# Minibinder variants against an Aeromonas thiol peroxidase

The target was a thiol peroxidase from Aeromonas.

Target sequence: MSIMSTKKITFLGNPISVIGSSPAIGEKAKDFELINGNLEKVSLNSFDGKKKVVSVFPSIDTPVCASSVKEFNQFAATIENCVVLCVSADLPFAQSRYCGAEGLDNVVMLSTYRNDCFMHDYGTYLNTEPLVGLSARAVFILDEDNKVIYHQLVGELTNEPDYEKIKSIISA

Starting binder sequence: GREEELEAYYERQRRRFPRYLAENYPDVLRDFSPDERILVMWAFRAAVQRRLARGERMSDEEFEREVRRIIEHMREFKRRQ

The predicted pose of the binder on its target:
């Protein structure tokens, strides 16, 4: 039995494949090492003791992705003991330029640059050309001990995640 | 340093790509929707980022080949509706 799975989502109604092993509700999320804007390695356990929203998307600097990061940035400012991690395949300096230009002070931008595992461990790896190597759009909410309490794989890649549901869960 | 050189290279490719499309693929600008153009841009960024992760840069010939590959995939994508 493979721990890898293939899921179908769409881009403008056309099927595209997502592969990997998304952690299930109640399961402890796998750790990772990603790169921040200062080129420092950041792991999930650096945020132990906080609730975590892990927002994953194809690329910063596009309307849906930009809208999502801005929404989470505003949201993060209202919740104590919560961190928002925004993850994409963008290079770290591209993420830093975007965050600086947009005044995004309440999110942690993380890059999968030089990381081969994250998208497979979270089940977000796009496996349909020409998008191979980018992440699908997904959100994971982790409790203080990194247990998954919610996840959403967005079914149409151009759609935004369910912000109201995410806010409701974190605020409980 | 080395990080500054990578950033400068990435920025040059990011600027080069839309100019190259306008000059060589005017049908993309005419026939593709804004969302389809976003997909093309995402695909190009993925191609550059994959090479940089391996310590590689695209030659002019490789750049042109990669753009051709992306556009052909998008044309197939559009034919499926």

All structures were predicted, and every binding outcome was computed from their interfaces rather than measured.

## 1. Binder positions 35, 49 and 53

With p.Asp35Tyr/p.Gln49Ser/p.Ala53Tyr, predicted binding weakened greatly. In the starting design, these helix 3 positions all reached the target: Asp35 lay against its Leu12, Gln49 hydrogen-bonded to its Ala89 backbone and met Leu91, and Ala53 grazed its Tyr113. The variant could not be placed reliably, so its contacts were unknown. The bulky tyrosines may have crowded the interface, but no swap could be singled out. The starting design remained the parent.

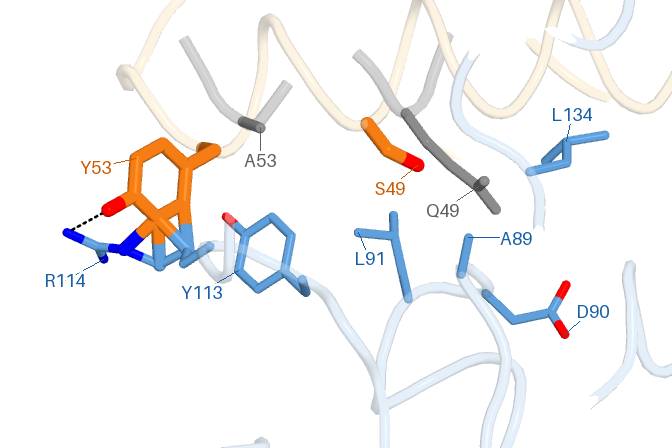
The p.Gln49Ser/p.Ala53Tyr swaps near target Ala89, Leu91 and Tyr113, with old side chains gray, new ones orange and target residues blue. Each close-up shows one of several predicted models, with close polar atoms joined by dashes; a bond that most other predictions lack is treated as absent in the text.

## 2. Binder position 34

Upon p.Pro34Glu, the complex was predicted to form more readily. Pro34, at the start of helix 3, had made no consistent contact with the target, and Glu34 only brushed target Pro63. So faint a contact did not explain the gain. The variant became the parent.

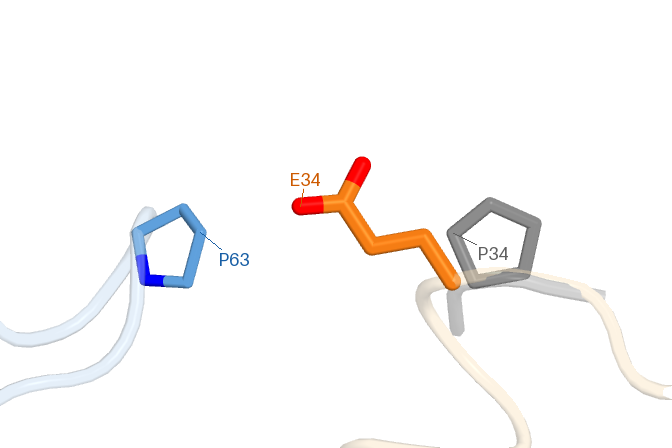
The p.Pro34Glu swap beside target Pro63.

## 3. Binder positions 35, 42 and 49

The net result of p.Asp35Asn/p.Trp42Leu/p.Gln49Trp was much poorer predicted binding. Trp42, midway along helix 3, had spread across the target's loop residues Pro58, Ser59, Thr62, Leu131, Leu134 and Leu157, whereas leucine retained only Thr62. Trp49 lay along target Ala89 to Leu91 without glutamine's hydrogen bond, and Asn35 kept target Leu12 but lost Thr158. Removal of the broad indole ring at position 42 seemed the likeliest cause, although it was not tested alone. The parent was kept.

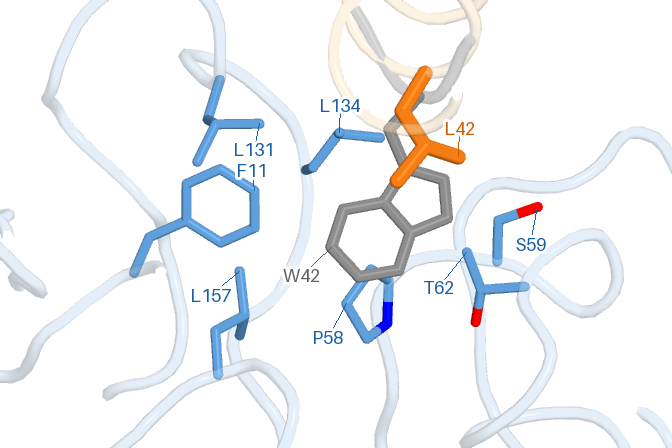
The p.Trp42Leu swap among target Pro58, Ser59, Thr62, Leu131, Leu134 and Leu157.

## 4. Binder positions 6, 7 and 46

The effect of p.Leu6Ile/p.Glu7Asp/p.Ala46Leu was to boost predicted binding. On helix 3, Leu46 kept alanine's contact with target Leu134 and extended to Gly133, plausibly covering more of this nonpolar loop. On helix 1, Asp7 stayed against target Phe93 and added a salt bridge to Arg97, while Ile6, like the leucine before it, touched the target only lightly. Binder Arg14 also gained a salt bridge to target Asp61. Added packing and charge pairing could both have contributed, and all three swaps were carried forward.

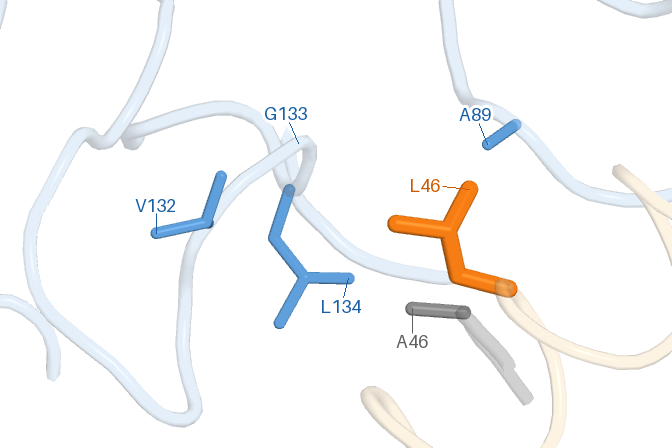
The p.Ala46Leu swap beside target Ala89, Val132, Gly133 and Leu134.

## 5. Binder positions 39, 41 and 49

With p.Leu39Val/p.Met41Arg/p.Gln49Val, all on helix 3, modelled binding improved. Met41 had lacked a regular partner, whereas Arg41 formed a salt bridge with target Asp61 and a hydrogen bond to its backbone; binder Arg14 lost its own bridge to that aspartate. Val49 gave up the hydrogen bond to target Ala89 but settled against Leu91 and Tyr113, suitable neighbours for a compact hydrophobic group. Val39 retained target Phe11 and Leu131 while releasing Pro130. The individual contributions were unresolved, and the variant became the parent.

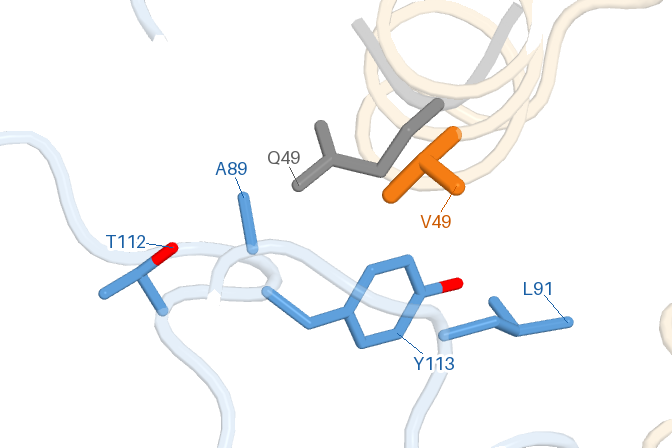
The p.Gln49Val swap among target Ala89, Leu91, Thr112 and Tyr113.

## 6. Binder positions 35, 43 and 46

Upon p.Asp35Thr/p.Ala43Leu/p.Leu46Gln, the complex was expected to form less readily. Asp35 had rested on target Phe11 and Leu12, but threonine merely skimmed Leu12. Leu43 reached only target Pro130, as alanine had. Gln46 lost target Gly133, gained Ala89 and hydrogen-bonded to Asp90, yet its polar amide may have suited neighbouring Leu134 less well than leucine did. The swaps were discarded.

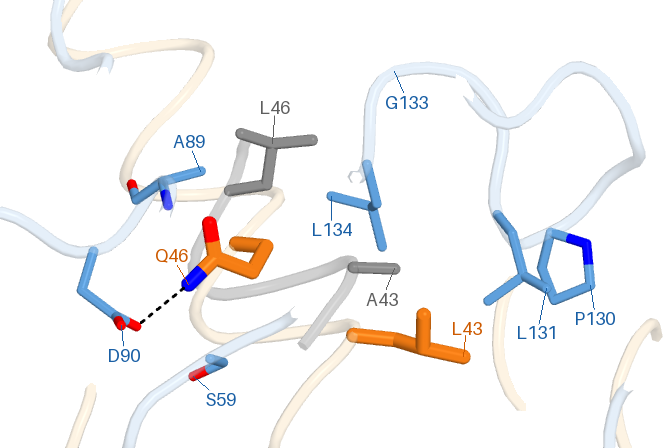
The p.Ala43Leu/p.Leu46Gln swaps near target Ala89, Asp90, Pro130, Gly133 and Leu134.

## 7. Binder positions 18, 46 and 73

On balance, p.Pro18Leu/p.Leu46Tyr/p.His73Ala gave poorer predicted binding. Position 18, on helix 1, engaged the target in neither form. Tyr46 still met target Gly133 and Leu134, and Ala73, on helix 4, still met target Glu129 and Pro130. These unchanged partners offered little explanation, although alanine would cover less of the loop than histidine. The parent stood.

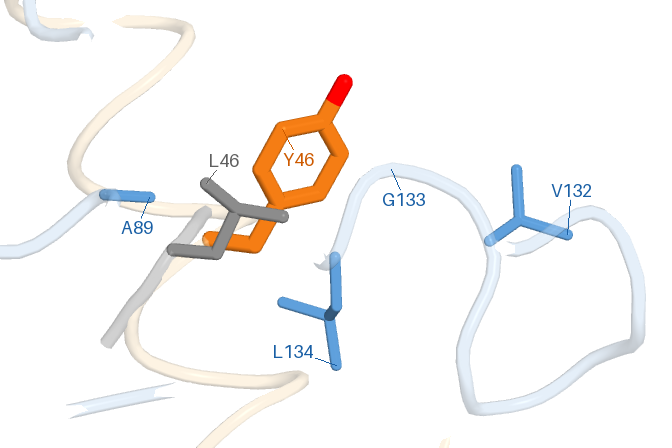
The p.Leu46Tyr swap beside target Val132, Gly133 and Leu134.

## 8. Binder position 69

In essence, p.Arg69Gln left predicted binding as it was. Arg69, on helix 4, had formed a salt bridge with target Glu129, and the neutral glutamine found no lasting partner. This isolated swap suggested that the bridge contributed little, as is common for ion pairs that compete with water. Arg69 was retained.

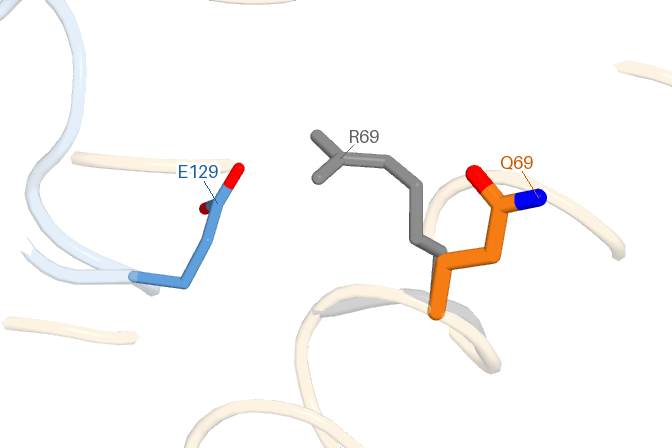
The p.Arg69Gln swap opposite target Glu129.

## 9. Binder positions 3, 7 and 11

With p.Glu3Tyr/p.Asp7Ser/p.Glu11Leu, computed binding weakened. In the parent, Asp7 and Glu11 of helix 1 had formed salt bridges with Arg97 on the facing target helix. Ser7 and Leu11 met only target Phe93, and binder Arg14 now lay close to the like-charged Arg97. Tyr3 kept target Leu39 and Phe93 and added a hydrogen bond to the Phe93 backbone, but this apparently did not offset the lost charge complementarity. The variant was set aside.

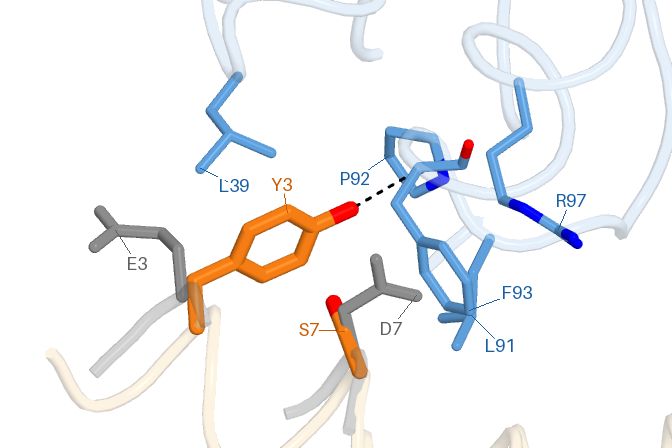
The p.Glu3Tyr/p.Asp7Ser swaps near target Leu39, Phe93 and Arg97.

## 10. Binder positions 43, 46 and 52

Upon p.Ala43Phe/p.Leu46Ala/p.Leu52Ala, the modelled complex formed far less readily. The binder shifted on the target. Phe43 reached beyond target Pro130 to Phe11 and Leu131, Ala46 exchanged target Gly133 for Leu131, and Ala52 met target Leu91 where leucine had grazed Tyr113. Helix 1 lost contacts with target Leu91 and Arg97 while gaining others. A large ring at position 43, combined with less bulk further along helix 3, may have reseated the binder unfavorably. The parent was unchanged.

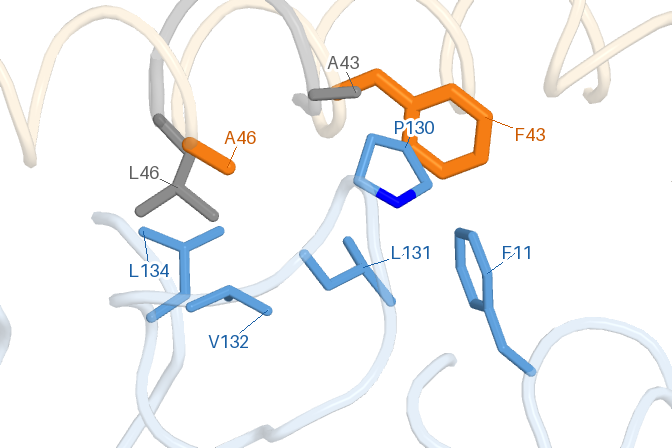
The p.Ala43Phe/p.Leu46Ala swaps near target Phe11, Pro130, Leu131 and Leu134, with the parent overlaid on the variant's pose.

## 11. Binder positions 43, 73 and 74

The overall result of p.Ala43Ile/p.His73Tyr/p.Met74Ser was poorer predicted binding. All three positions bordered target Pro130. Ile43 and Tyr73 added bulk without finding new partners, while Ser74, on helix 4, only just reached the proline on which methionine had rested. Binder Trp42 also lost target Leu131, though it gained Leu157. A poorer fit around this loop was a plausible cause, and none of the swaps was kept.

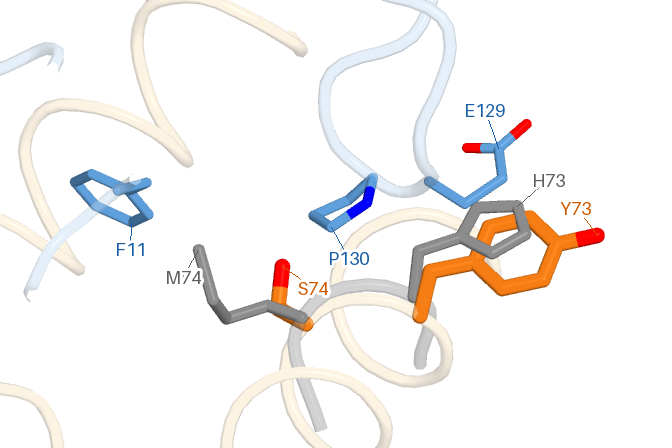
The p.His73Tyr/p.Met74Ser swaps near target Phe11, Glu129 and Pro130.

## 12. Binder positions 49, 73 and 77

What p.Val49Arg/p.His73Gln/p.Phe77Met did was reduce predicted binding. Phe77, on helix 4, had covered target Phe11, Asn14, Ile16 and Thr128; methionine lost the last two and picked up Pro130. Arg49 hydrogen-bonded to the target's Ala89 backbone but left Tyr113, and Gln73 added a hydrogen bond to target Glu129. The new polar bonds seemingly failed to repay the lost aromatic and hydrophobic packing. The parent was retained.

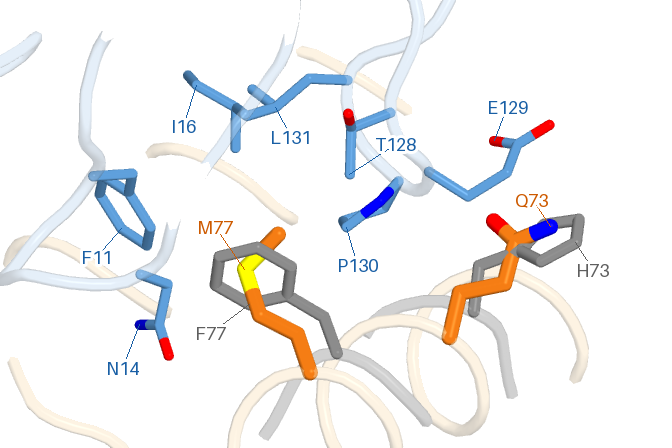
The p.His73Gln/p.Phe77Met swaps near target Phe11, Asn14, Ile16, Thr128, Glu129 and Pro130.

## 13. Binder positions 35, 46 and 73

With p.Asp35Leu/p.Leu46Ile/p.His73Ser, predicted binding declined. Leu35 kept target Leu12 and traded Phe11 for Thr158, while the short Ser73 lost target Glu129. Ile46 still met target Leu134 but no longer Gly133. Because isoleucine branches nearer the backbone than leucine, shape may have mattered here as well as hydrophobicity, although the accompanying swaps left this uncertain. The variant was not carried forward.

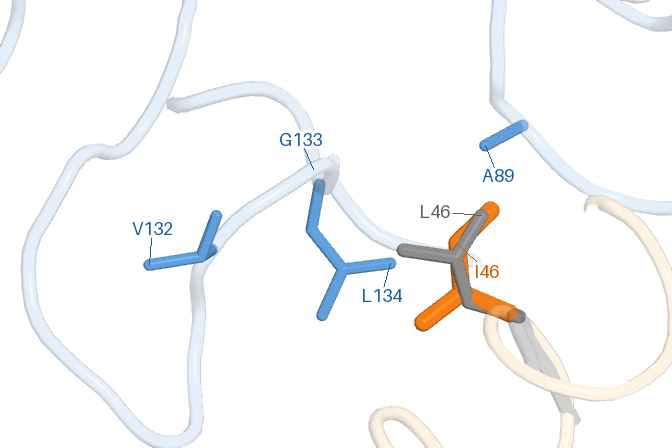
The p.Leu46Ile swap beside target Gly133 and Leu134.

## 14. Binder positions 7, 45 and 46

Upon p.Asp7Glu/p.Arg45Gly/p.Leu46Arg, the complex was predicted to form less readily. Glu7 kept target Phe93 but lost the salt bridge to Arg97, despite its unchanged charge. Gly45 abolished arginine's bridge to target Asp61 and may also have loosened helix 3, since glycine favors helices poorly. Arg46 kept leucine's partners and hydrogen-bonded to the target's Gly133 backbone, but brought a charge to a nonpolar surface. Any of these could have contributed, and the parent stood.

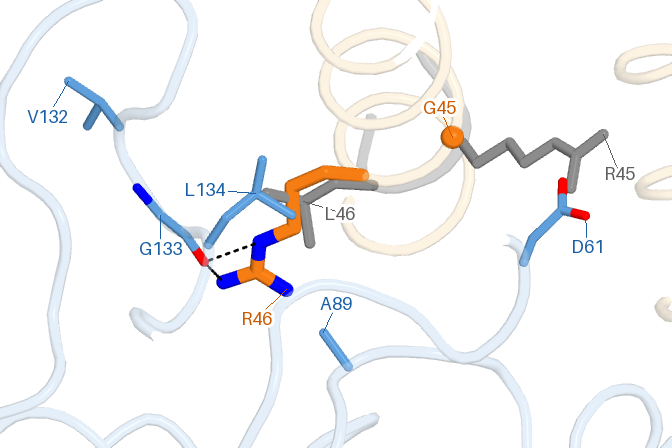
The p.Arg45Gly/p.Leu46Arg swaps near target Asp61, Gly133 and Leu134.

## 15. Binder positions 42, 49 and 73

Taken together, p.Trp42Asn/p.Val49Phe/p.His73Tyr gave much poorer predicted binding. Asn42 hydrogen-bonded to target Ser59 and kept Leu134, but lost tryptophan's contacts with Pro58, Thr62 and Leu131. Phe49 extended to target Ala89 and Thr112, and Tyr73 kept histidine's partners. As in variant 3, a large decline accompanied removal of the indole, pointing to Trp42 as an anchor, though both variants also placed a large aromatic at position 49. The swaps were discarded.

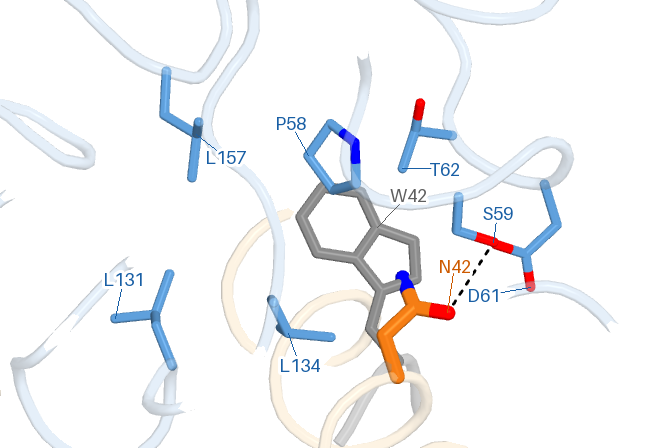
The p.Trp42Asn swap among target Pro58, Ser59, Thr62, Leu131 and Leu134.

## 16. Binder position 3

The p.Glu3Trp swap left predicted binding essentially as it was. Near the start of helix 1, tryptophan kept glutamate's contacts with target Leu39 and Phe93 and spread onto target Ile35, Pro92 and Tyr113. Elsewhere, binder Arg41 lost its hydrogen bond to the target's Asp61 backbone. The wider contact brought no clear benefit, and Glu3 was retained.

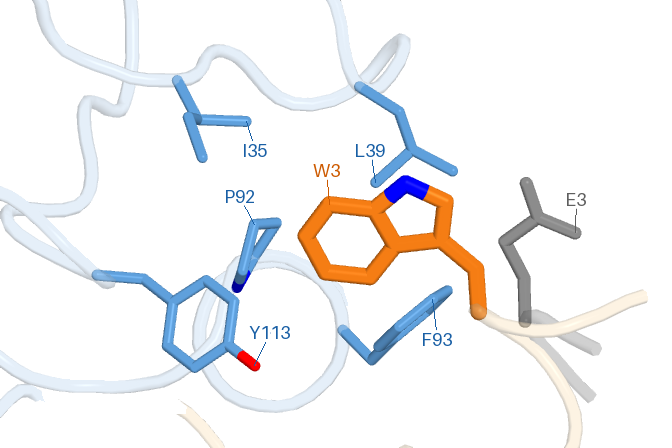
The p.Glu3Trp swap among target Ile35, Leu39, Pro92, Phe93 and Tyr113.

## The final design and what the target favored

Variant 5 was the best design overall, carrying p.Leu6Ile/p.Glu7Asp/p.Pro34Glu/p.Leu39Val/p.Met41Arg/p.Ala46Leu/p.Gln49Val. Its interface was modelled with confidence, and its predicted binding was far better than that of the starting design.

Final binder sequence: GREEEIDAYYERQRRRFPRYLAENYPDVLRDFSEDERIVVRWAFRLAVVRRLARGERMSDEEFEREVRRIIEHMREFKRRQ

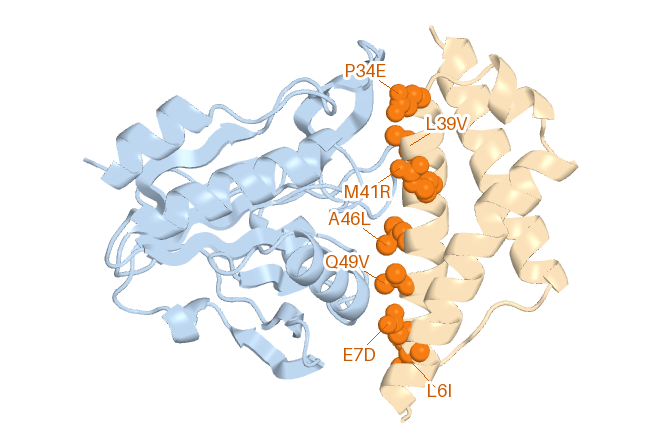
The final complex, with the target pale blue, the binder pale orange and side chains differing from the start shown as orange spheres.

The predictions favored a hydrophobic face on binder helix 3, centred on the large aromatic Trp42 between the target loops bearing Pro58 and Leu131. Around it, they favored leucine at 46 against target Gly133 and Leu134, compact valines at 39 and 49, and a small alanine at 43 beside target Pro130. On helix 4, His73, Met74 and the aromatic Phe77 covered the target surface from Pro130 to Phe11. Complementary charges flanked this core, with binder Asp7 and Glu11 facing target Arg97, and binder Arg41 and Arg45 facing target Asp61. Glutamate was favored over proline at 34 for reasons that remained unclear, whereas positions 3 and 69 each tolerated a swap.

The predictions argued against shrinking Trp42, enlarging Ala43, replacing Asp35, Leu46 or His73, and stripping the charges that faced target Arg97 and Asp61. Extra hydrogen bonds did not rescue variants that gave up nonpolar packing. Because these conclusions came mostly from combined swaps, they described favored combinations more securely than the worth of any single residue.